Target, a glycosyltransferase from Escherichia coli: FKNNPSELTIFYPAVPRVFKNYELIISAARKLKEQSNIKFLLTISGTENAYAKYIISLAEGLDNVHFLGYLDKEKINHCYNISDIVCFPSRLETWGLPLSEAKERGKWVLASDFPFTRETLGSYEKKAFFDSNNDDMLVKLIIDFKKGNLKKDISDANFIYRNENVLVGFDELVNFITEEH

Starting binder, a 124-residue nanobody (VHH): QVQLQESGGGLVQAGGSLRLSCATSTHTFSSGTMAWFRQAPGKEREFVAVLNRILVITDYANSVKNRFTISRDNAKNTVYLQMNSLKPEDTAVYYCAASRFLEGPRSEEEYKNWGQGTQVTVSS

Computed backbone of the complex, before any changes:
Amino acid sequence: FKNNPSELTIFYPAVPRVFKNYELIISAARKLKEQSNIKFLLTISGTENAYAKYIISLAEGLDNVHFLGYLDKEKINHCYNISDIVCFPSRLETWGLPLSEAKERGKWVLASDFPFTRETLGSYEKKAFFDSNNDDMLVKLIIDFKKGNLKKDISDANFIYRNENVLVGFDELVNFITEEH
Amino acid sequence: QVQLQESGGGLVQAGGSLRLSCATSTHTFSSGTMAWFRQAPGKEREFVAVLNRILVITDYANSVKNRFTISRDNAKNTVYLQMNSLKPEDTAVYYCAASRFLEGPRSEEEYKNWGQGTQVTVSS
Repeated sequence: FKNNPSELTIFYPAVPRVFKNYELIISAARKLKEQSNIKFLLTISGTENAYAKYIISLAEGLDNVHFLGYLDKEKINHCYNISDIVCFPSRLETWGLPLSEAKERGKWVLASDFPFTRETLGSYEKKAFFDSNNDDMLVKLIIDFKKGNLKKDISDANFIYRNENVLVGFDELVNFITEEH
Repeated sequence: QVQLQESGGGLVQAGGSLRLSCATSTHTFSSGTMAWFRQAPGKEREFVAVLNRILVITDYANSVKNRFTISRDNAKNTVYLQMNSLKPEDTAVYYCAASRFLEGPRSEEEYKNWGQGTQVTVSS
């Protein structure tokens, strides 16, 4: 189900904790407020804690951000299904379930650039990374997606590092193993 | 800027029907939470109906359930309230309201954007 085919829907399902970095999404949404048909779906209501209240205050005047509160599994699945992009700006996780769920559904993922996000996404091709402090980078990725300019990441996820100058990728690994040296 | 504009109010005989419209000035905002409230003379404003397209939620006050239907036309950025089997106690000023929040959709305090209202009068 898609209400308007030119509409871009971005989803971030997370409880409101400081390391979830909702600030970056609000900052990006503000820079995108003049772009028609881009909307953000967030699973916070503003009543959960002081951080959630702060995020609502940062979003003052924005009409492209929707605060859905706590969603049960059925509603979470619905939001994944209608979304074009899953955004994951988190700085710290022990387990990246939203990343795994987005992969399983074939969704484009824009994720903060950390070892855990790269490991969870692995060889998944519909991904791009941004610096968790750089809202301009996130904005650029979203705009590139809307224009059809965001390229699939075809690099292999199962890299083997033997030192920092050794290239990484499945094809390169196979060549390395099969060569005499 | 979000602007809400109600229309379709008027005078109708008991048992009749009216359709209220609430036009918005922004497509993005109209895809969130939209509600109808009403205020009868001398009474507090009360919840009538709510629609959230994102989560596919509709809900109604018990007093209007099965008689009123809330719906939307995304091409026109418009939310409707179809009011059937009208009764004199439905006489009120009807307001549309909009929110980017889903929690508390029956509470008028959760809505920051309101239209000016349209009068519905049901004669016996």

The site centers on a target strand containing His66 and Phe67, flanked by helices and loops that mix nonpolar and charged side chains. In the starting design, the binder's CDR3 loop pairs with the backbone of target Phe67, CDR2 lies against target Leu41, Leu71, Lys75 and His78, and CDR1 rests on target Asp63 and Asn64. Numbering is sequential along each chain and follows no antibody scheme.

All structures and binding effects here come from computation rather than measurement. Each design is compared with its parent, the best design so far, and its changes carry forward only if predicted binding improves.

## Design 1: F101L

Following F101L in CDR3, the target is predicted to be bound less well than by the parent. Phe101 packs against target Ser45, Ile56 and Phe67, whereas the leucine variant cannot be placed reliably on the target. Leucine is also hydrophobic, so the position probably needs the size or flat face of the ring.

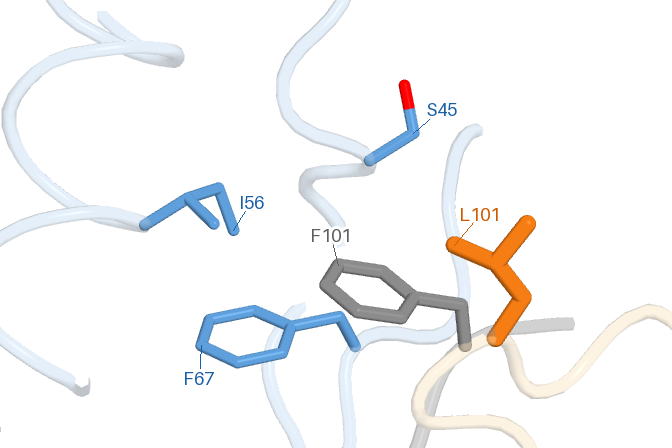
F101L overlaid on the parent's pose, with the old side chain in gray, the new one in orange and target Ser45, Ile56 and Phe67 in blue. In every panel, a dashed line is a polar contact in that particular model; some don't hold up in repeat predictions, and the text doesn't count them.

## Design 2: S31R

Predicted binding by the S31R variant trails that of the parent. Ser31 in CDR1 only grazes target Glu7, Lys39 and His66. Arginine could in principle pair with the glutamate, but it also brings bulk and positive charge near the lysine. No dependable pose emerges, so the cause stays open.

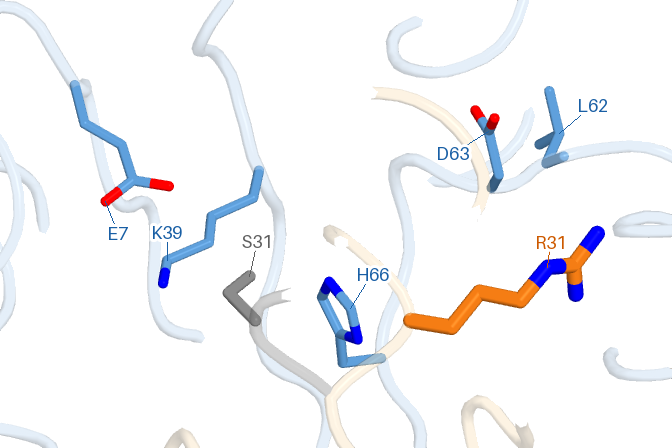
S31R overlaid on the parent's pose, near target Glu7, Lys39 and His66.

## Design 3: E103L

The change modeled here is E103L in CDR3, and it appears to impair binding. Glu103 lies against target Ser45 and hydrogen bonds to it, while the variant's placement is uncertain. A leucine side chain cannot form that bond, which may make it a poorer neighbor for the serine hydroxyl.

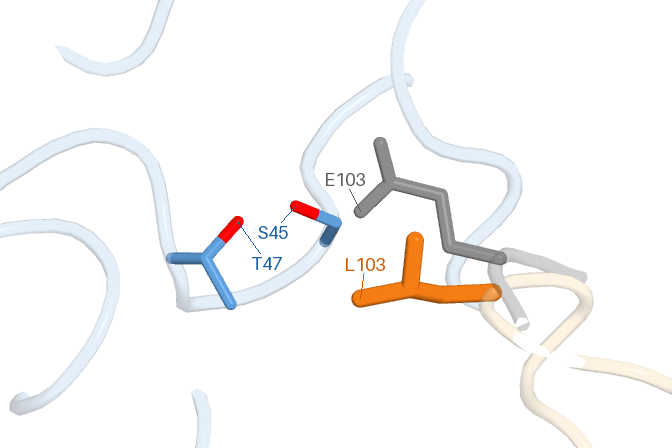
E103L beside target Ser45 and Thr47.

## Design 4: H27Y, F29Y, L102R

Combining H27Y and F29Y in CDR1 with L102R in CDR3 is predicted to be highly unfavorable for binding. In the parent, His27 brushes target Asn4 and Glu7, and Phe29 rests on target Asp63. Leu102 pairs with the backbone of target Phe67 and packs against target Leu68. The variant has no reliable pose. Placing a charge against a nonpolar target residue is a plausible cost, but its effect cannot be separated from that of the tyrosines.

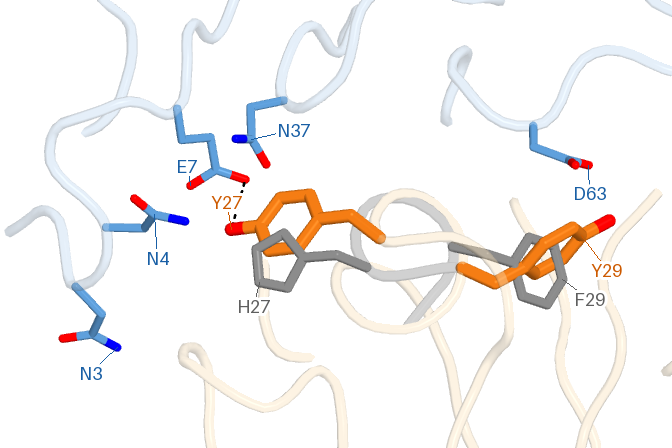
H27Y and F29Y with target Asn4, Glu7, Asn37 and Asp63.

## Design 5: G32N

The model suggests that G32N in CDR1 leaves affinity lower than before. Gly32 makes only marginal contact with target His66, and the variant cannot be positioned with confidence. There may be too little room here for an asparagine side chain.

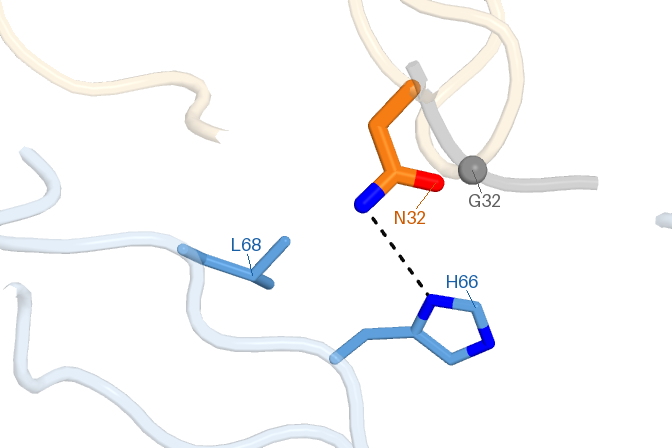
G32N near target His66 and Leu68.

## Design 6: R53M, V56A, L102K

Given R53M and V56A in CDR2 and L102K in CDR3, the variant is expected to fall far short of the parent in binding. Arg53 forms a salt bridge with target Glu7, although it also sits near the like charge of target Lys39. Val56 scarcely reaches target His78. Methionine cannot keep the bridge, and lysine again puts a charge where Leu102 meets target Leu68. Without a trustworthy pose, the loss cannot be assigned to any one change.

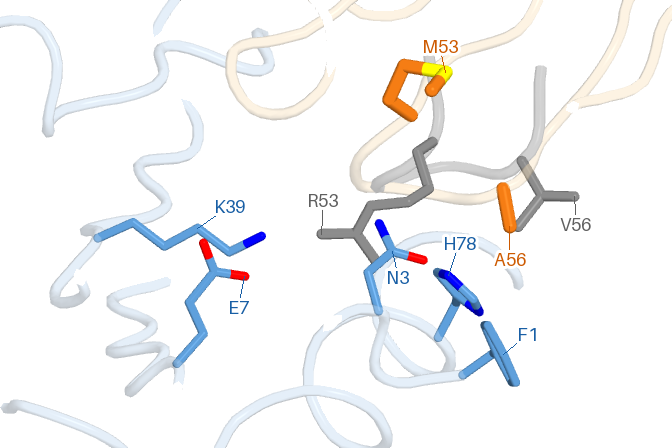
R53M and V56A with target Glu7, Lys39 and His78.

## Design 7: G32R, R53L

Following G32R and R53L, the target is predicted to be bound far more weakly than by the parent. Leucine gives up the salt bridge to target Glu7, and a long, charged side chain replaces the glycine beside target His66. No clear pose results. Crowding at binder position 32 would agree with design 5, though either change could contribute.

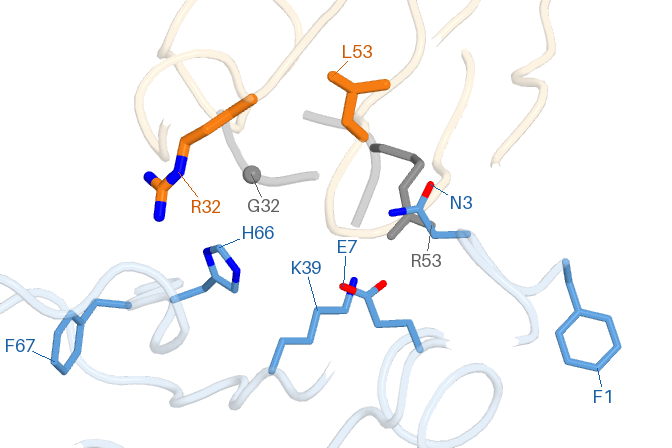
G32R and R53L with target Glu7, Lys39, His66 and Phe67.

## Design 8: L55F

Computed binding by the L55F variant surpasses that of the parent. Leu55 in CDR2 packs against target Leu71 and Lys75. Phenylalanine keeps those contacts and also reaches target Leu68, His78 and Cys79, so the larger ring probably fills this largely nonpolar patch more completely. Elsewhere, binder Glu103 loses its packing against target Ser45. This design becomes the parent.

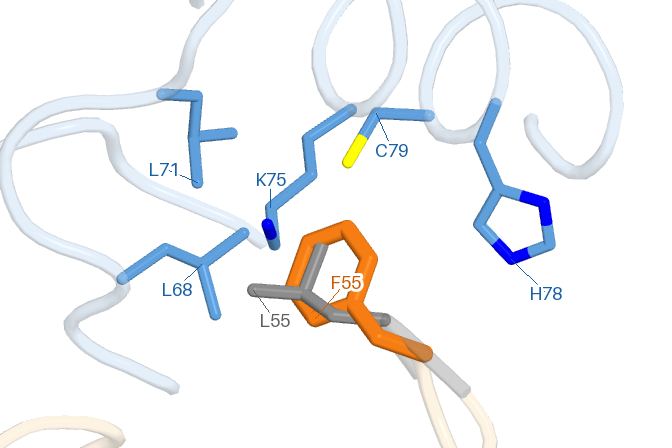
L55F among target Leu68, Leu71, Lys75, His78 and Cys79.

## Design 9: H27N, R100T, K112R

Modeled here are H27N in CDR1 with R100T and K112R in CDR3, and together they appear to enhance binding. Arg100 hydrogen bonds to the backbone of target Ala59 and Leu62. The shorter Thr100 instead bonds to the backbone of target Val65 and packs against target Asp63 and His66, while keeping the main-chain pairing with target Phe67.

Arg112 forms a salt bridge with target Glu60, where Lys112 has no lasting contact. Asn27 trades the histidine's packing against target Asn37 for a light touch on target Ser36. A closer fit along the strand and the new charge pair may both help, but neither is tested alone. All three changes join L55F in the new parent.

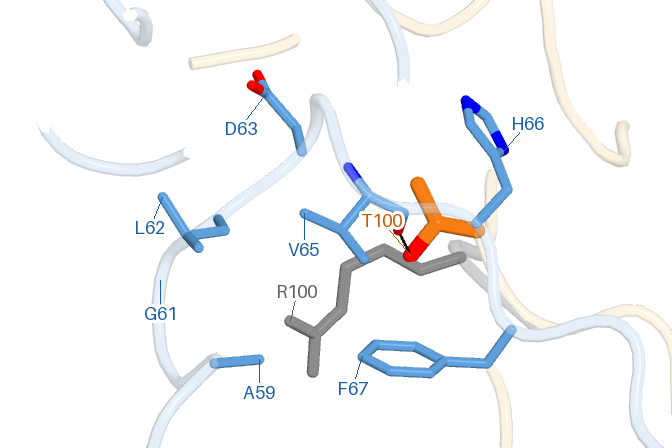
R100T with target Ala59, Leu62, Asp63, Val65, His66 and Phe67.

## Design 10: G32A, R53S, L102S

The combination of G32A, R53S and L102S is predicted to be strongly unfavorable for binding. Ala32, like glycine, only skims target His66. Ser53 loses the salt bridge to target Glu7 and finds no other steady partner. Ser102 keeps the pairing with target Phe67 and the contact with target Leu68, even adding a hydrogen bond to the latter's backbone, while binder Thr100 loses its bond to target Val65. Reduced nonpolar surface at position 102 may matter, but the contacts do not readily explain so large a loss.

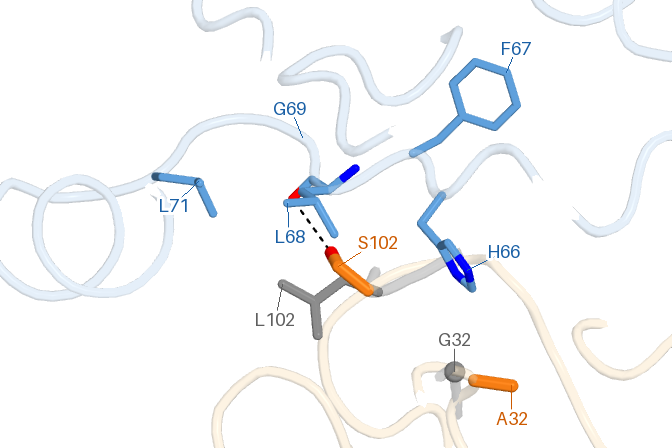
L102S and G32A with target His66, Phe67 and Leu68.

## Design 11: S31Y, F101G

The model suggests that S31Y with F101G leaves affinity much lower than before. In the parent, Ser31 lies against target Lys39, and Phe101 covers target Ile56 and Phe67. The variant finds no convincing pose. Losing the ring is a likely cause in view of design 1, although the bulky tyrosine may add to the damage.

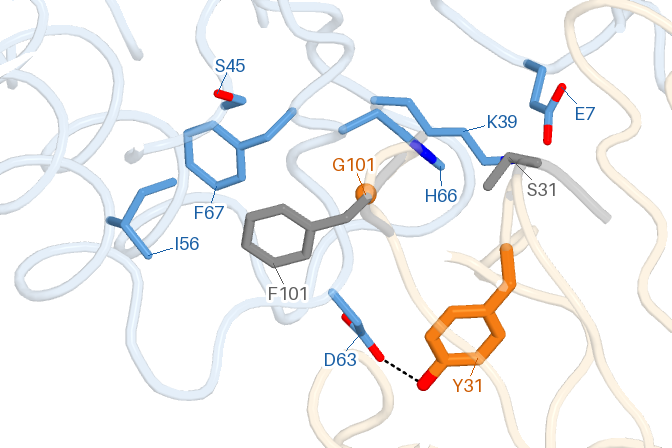
S31Y and F101G with target Lys39, Ile56, His66 and Phe67.

## Design 12: S31R

Predicted binding by the S31R variant, now built on design 9, trails that of the parent. The serine's packing against target Lys39 is lost, and the arginine only brushes target His66. It seems to add bulk and charge without finding a partner.

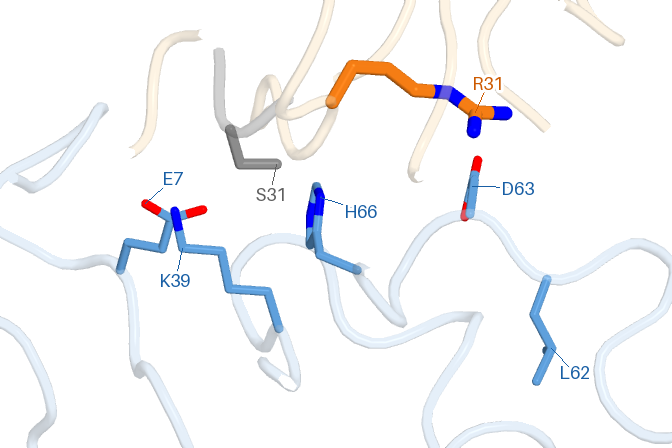
S31R with target Glu7, Lys39, Asp63 and His66.

## Design 13: G32A, R53G, L102A

Given G32A, R53G and L102A, the variant is expected to roughly equal the parent in binding. Ala32 stays at the edge of target His66. Gly53 sheds both the salt bridge with target Glu7 and the like-charge approach to target Lys39. Ala102 retains the pairing with target Phe67 and the packing against target Leu68.

Elsewhere, binder Asn27, Ser30 and Ser31 gain hydrogen bonds to target Asn37, Glu7 and Lys39, respectively. Binder Ile54 and Phe55 lose packing against target His66 and Leu68, and Thr100 loses its bond to target Val65. These gains and losses may cancel, and the changes are not kept.

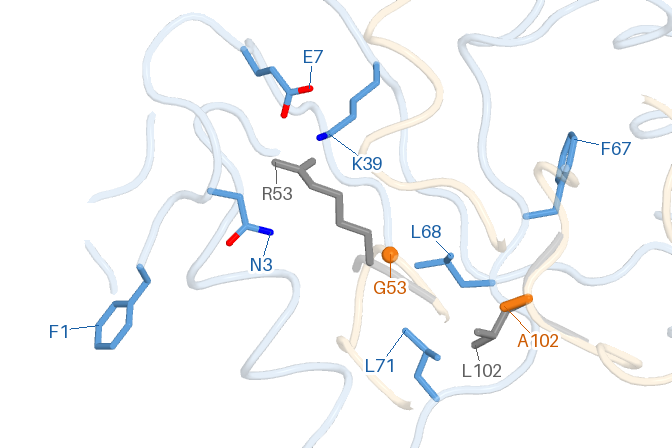
L102A and R53G with target Glu7, Lys39, Phe67 and Leu68.

## Design 14: T28Y, F101I, R112N

Following T28Y, F101I and R112N, the target is predicted to be bound much less well than by the parent. Thr28 in CDR1 makes only glancing contact with target Asp63 and Asn64. The other changes remove the ring that covers target Ile56 and Phe67 and the charge that pairs with target Glu60. The variant's pose is unresolved and the causes are entangled, but the result fits a preference for phenylalanine at position 101.

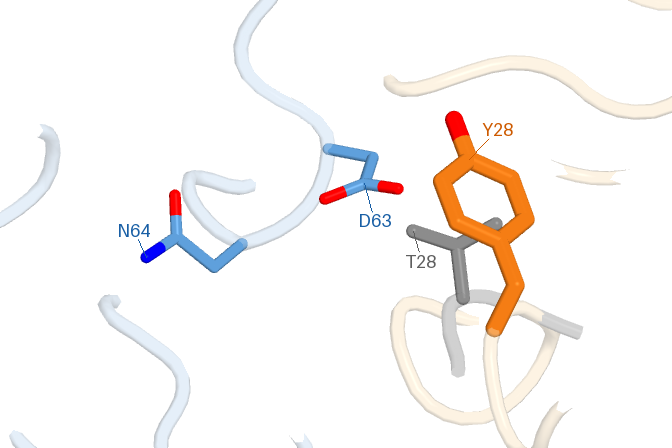
T28Y overlaid on the parent's pose, beside target Asp63 and Asn64.

## Design 15: T26F, T28R, F55N

This design models T26F and T28R in CDR1 with F55N in CDR2, and the set appears to impair binding severely. Neither threonine engages the target much, whereas Phe55 nestles among target Leu68, Leu71, Lys75, His78 and Cys79. A small, polar asparagine probably suits that patch poorly, though the variant has no reliable pose and the CDR1 changes may also count.

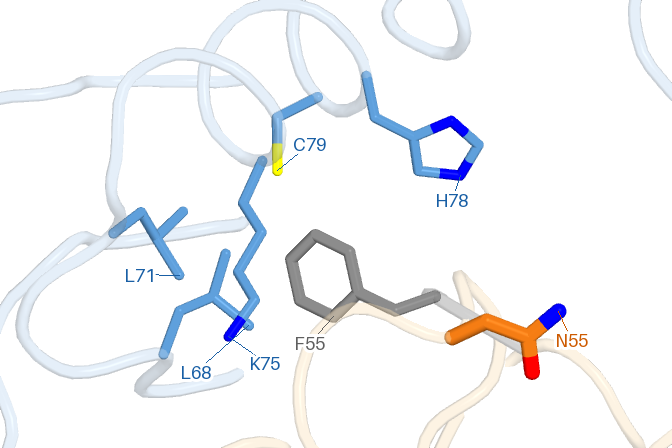
F55N among target Leu68, Leu71, Lys75, His78 and Cys79.

## Design 16: S30E, R53D, T100H

Together, S30E, R53D and T100H are computed to be very unfavorable for binding. The binder adopts a different pose, in which His100 keeps none of the threonine's contacts with target Asp63, Val65, His66 and Phe67. Glu30 in CDR1, replacing a serine with no steady contact, now pairs with the backbone of target Phe67. Asp53 has a backbone hydrogen bond to target Asn3 in place of the salt bridge to target Glu7. Disruption of the CDR3 pairing may underlie the loss, but which change drives it is unknown.

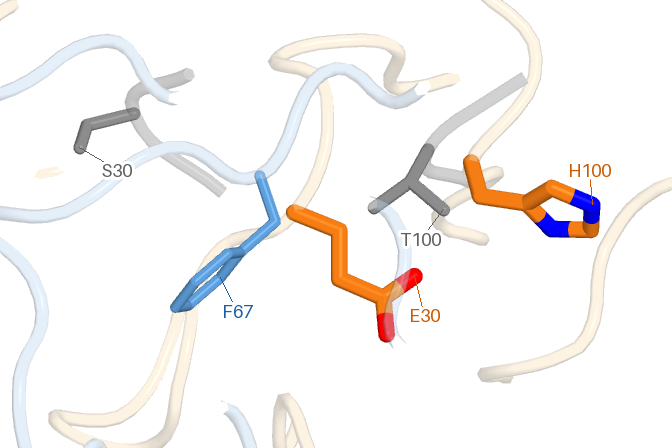
T100H and S30E near target Phe67, with the parent overlaid on the variant's pose.

## Design 17: S31R, G32A

The model suggests that S31R with G32A leaves affinity higher than before. Where Ser31 simply rests against target Lys39, Arg31 forms a salt bridge with target Glu7, hydrogen bonds to target Thr9 and packs against target Lys39 and His66. Binder Asn27 gains hydrogen bonds to target Ser36 and Lys39, and Ser30 bonds to target Glu7. Meanwhile, binder Arg53 disengages from target Glu7 and Lys39, and Ile54 from target His66.

Design 12 carries S31R alone on the same parent, so adding G32A is what reverses the outcome. Ala32 itself hardly meets target His66, which suggests that it acts indirectly, perhaps by shaping CDR1 so that the arginine can reach its partners. Both changes enter the new parent.

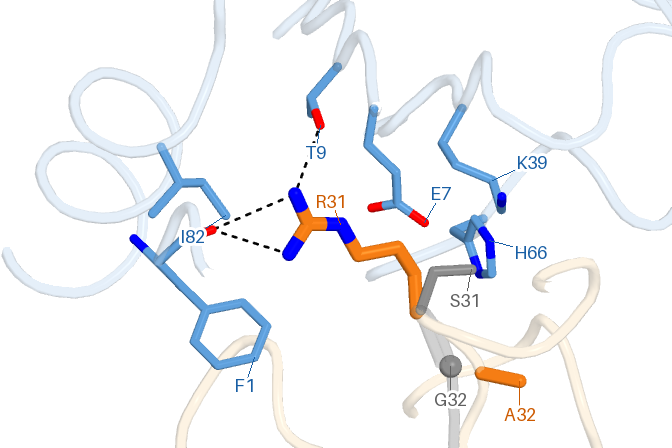
S31R and G32A with target Glu7, Thr9, Lys39 and His66.

## Design 18: R53G

Given R53G, the variant is expected to surpass the parent in binding. Neither Arg53 nor Gly53 holds a steady contact with the target, so direct contacts do not explain the gain. Binder Ser30 adds a hydrogen bond to target Lys39, and Ile54 takes over from Phe55 in packing against target Leu68. With Arg31 now paired to target Glu7, removing an idle arginine may ease crowding or repulsion and let the loops settle. The change is kept.

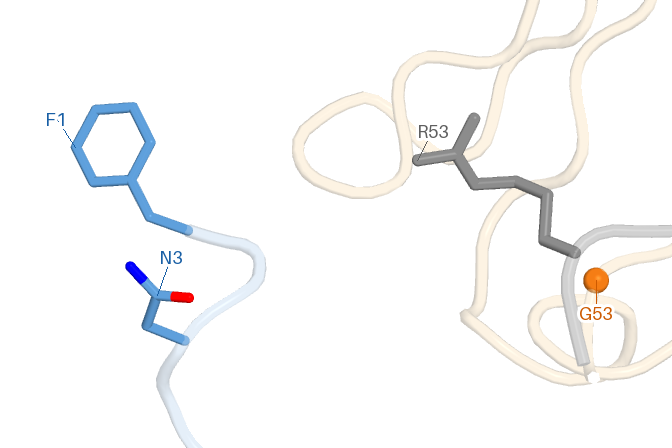
R53G with target Phe1 and Asn3.

## The resulting binder

Design 18 is the best overall, with predicted binding far better than that of the starting design and a confidently modeled interface. It carries H27N, S31R, G32A, R53G, L55F, R100T and K112R.

Final sequence: QVQLQESGGGLVQAGGSLRLSCATSTNTFSRATMAWFRQAPGKEREFVAVLNGIFVITDYANSVKNRFTISRDNAKNTVYLQMNSLKPEDTAVYYCAASTFLEGPRSEEEYRNWGQGTQVTVSS

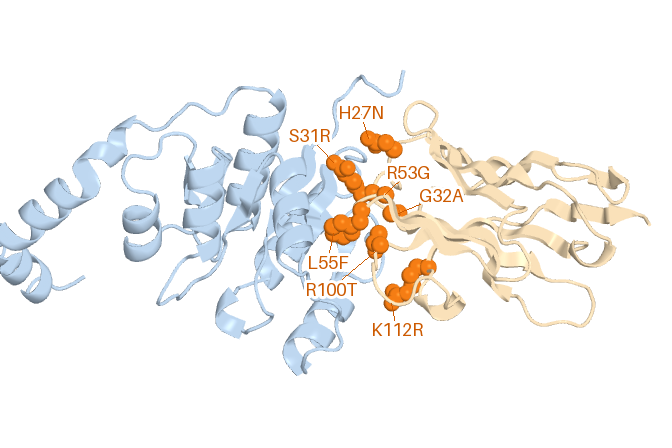
The final complex, with the target in pale blue, the binder in pale orange and the side chains that differ from the start as orange spheres.

## What the predictions favor

The predictions favor a binder whose CDR3 pairs with the backbone of target Phe67 through positions 100 and 102. A compact threonine fits at 100, phenylalanine at 101 covers target Ile56 and Phe67, and a nonpolar residue at 102 suits target Leu68. The value of binder Arg112 is less certain, since its salt bridge is absent from the final interface.

In CDR2, they favor hydrophobic packing, with Ile54 against target Leu41 and Leu68 and an aromatic ring at 55 against target Leu71, Lys75, His78 and Cys79. In CDR1, Thr28 and Phe29 rest on target Asp63, while polar Asn27, Ser30 and Arg31 engage the area around target Glu7 and Lys39. Context matters here: Arg31 helps only alongside Ala32, and glycine at 53 is an advantage once that pair is in place.

The predictions argue against replacing binder Phe101, putting leucine in place of Glu103, or going beyond alanine in size at 32. Charged or polar residues at 102, asparagine at 55 and histidine at 100 also look best avoided, although that evidence comes only from designs with several changes.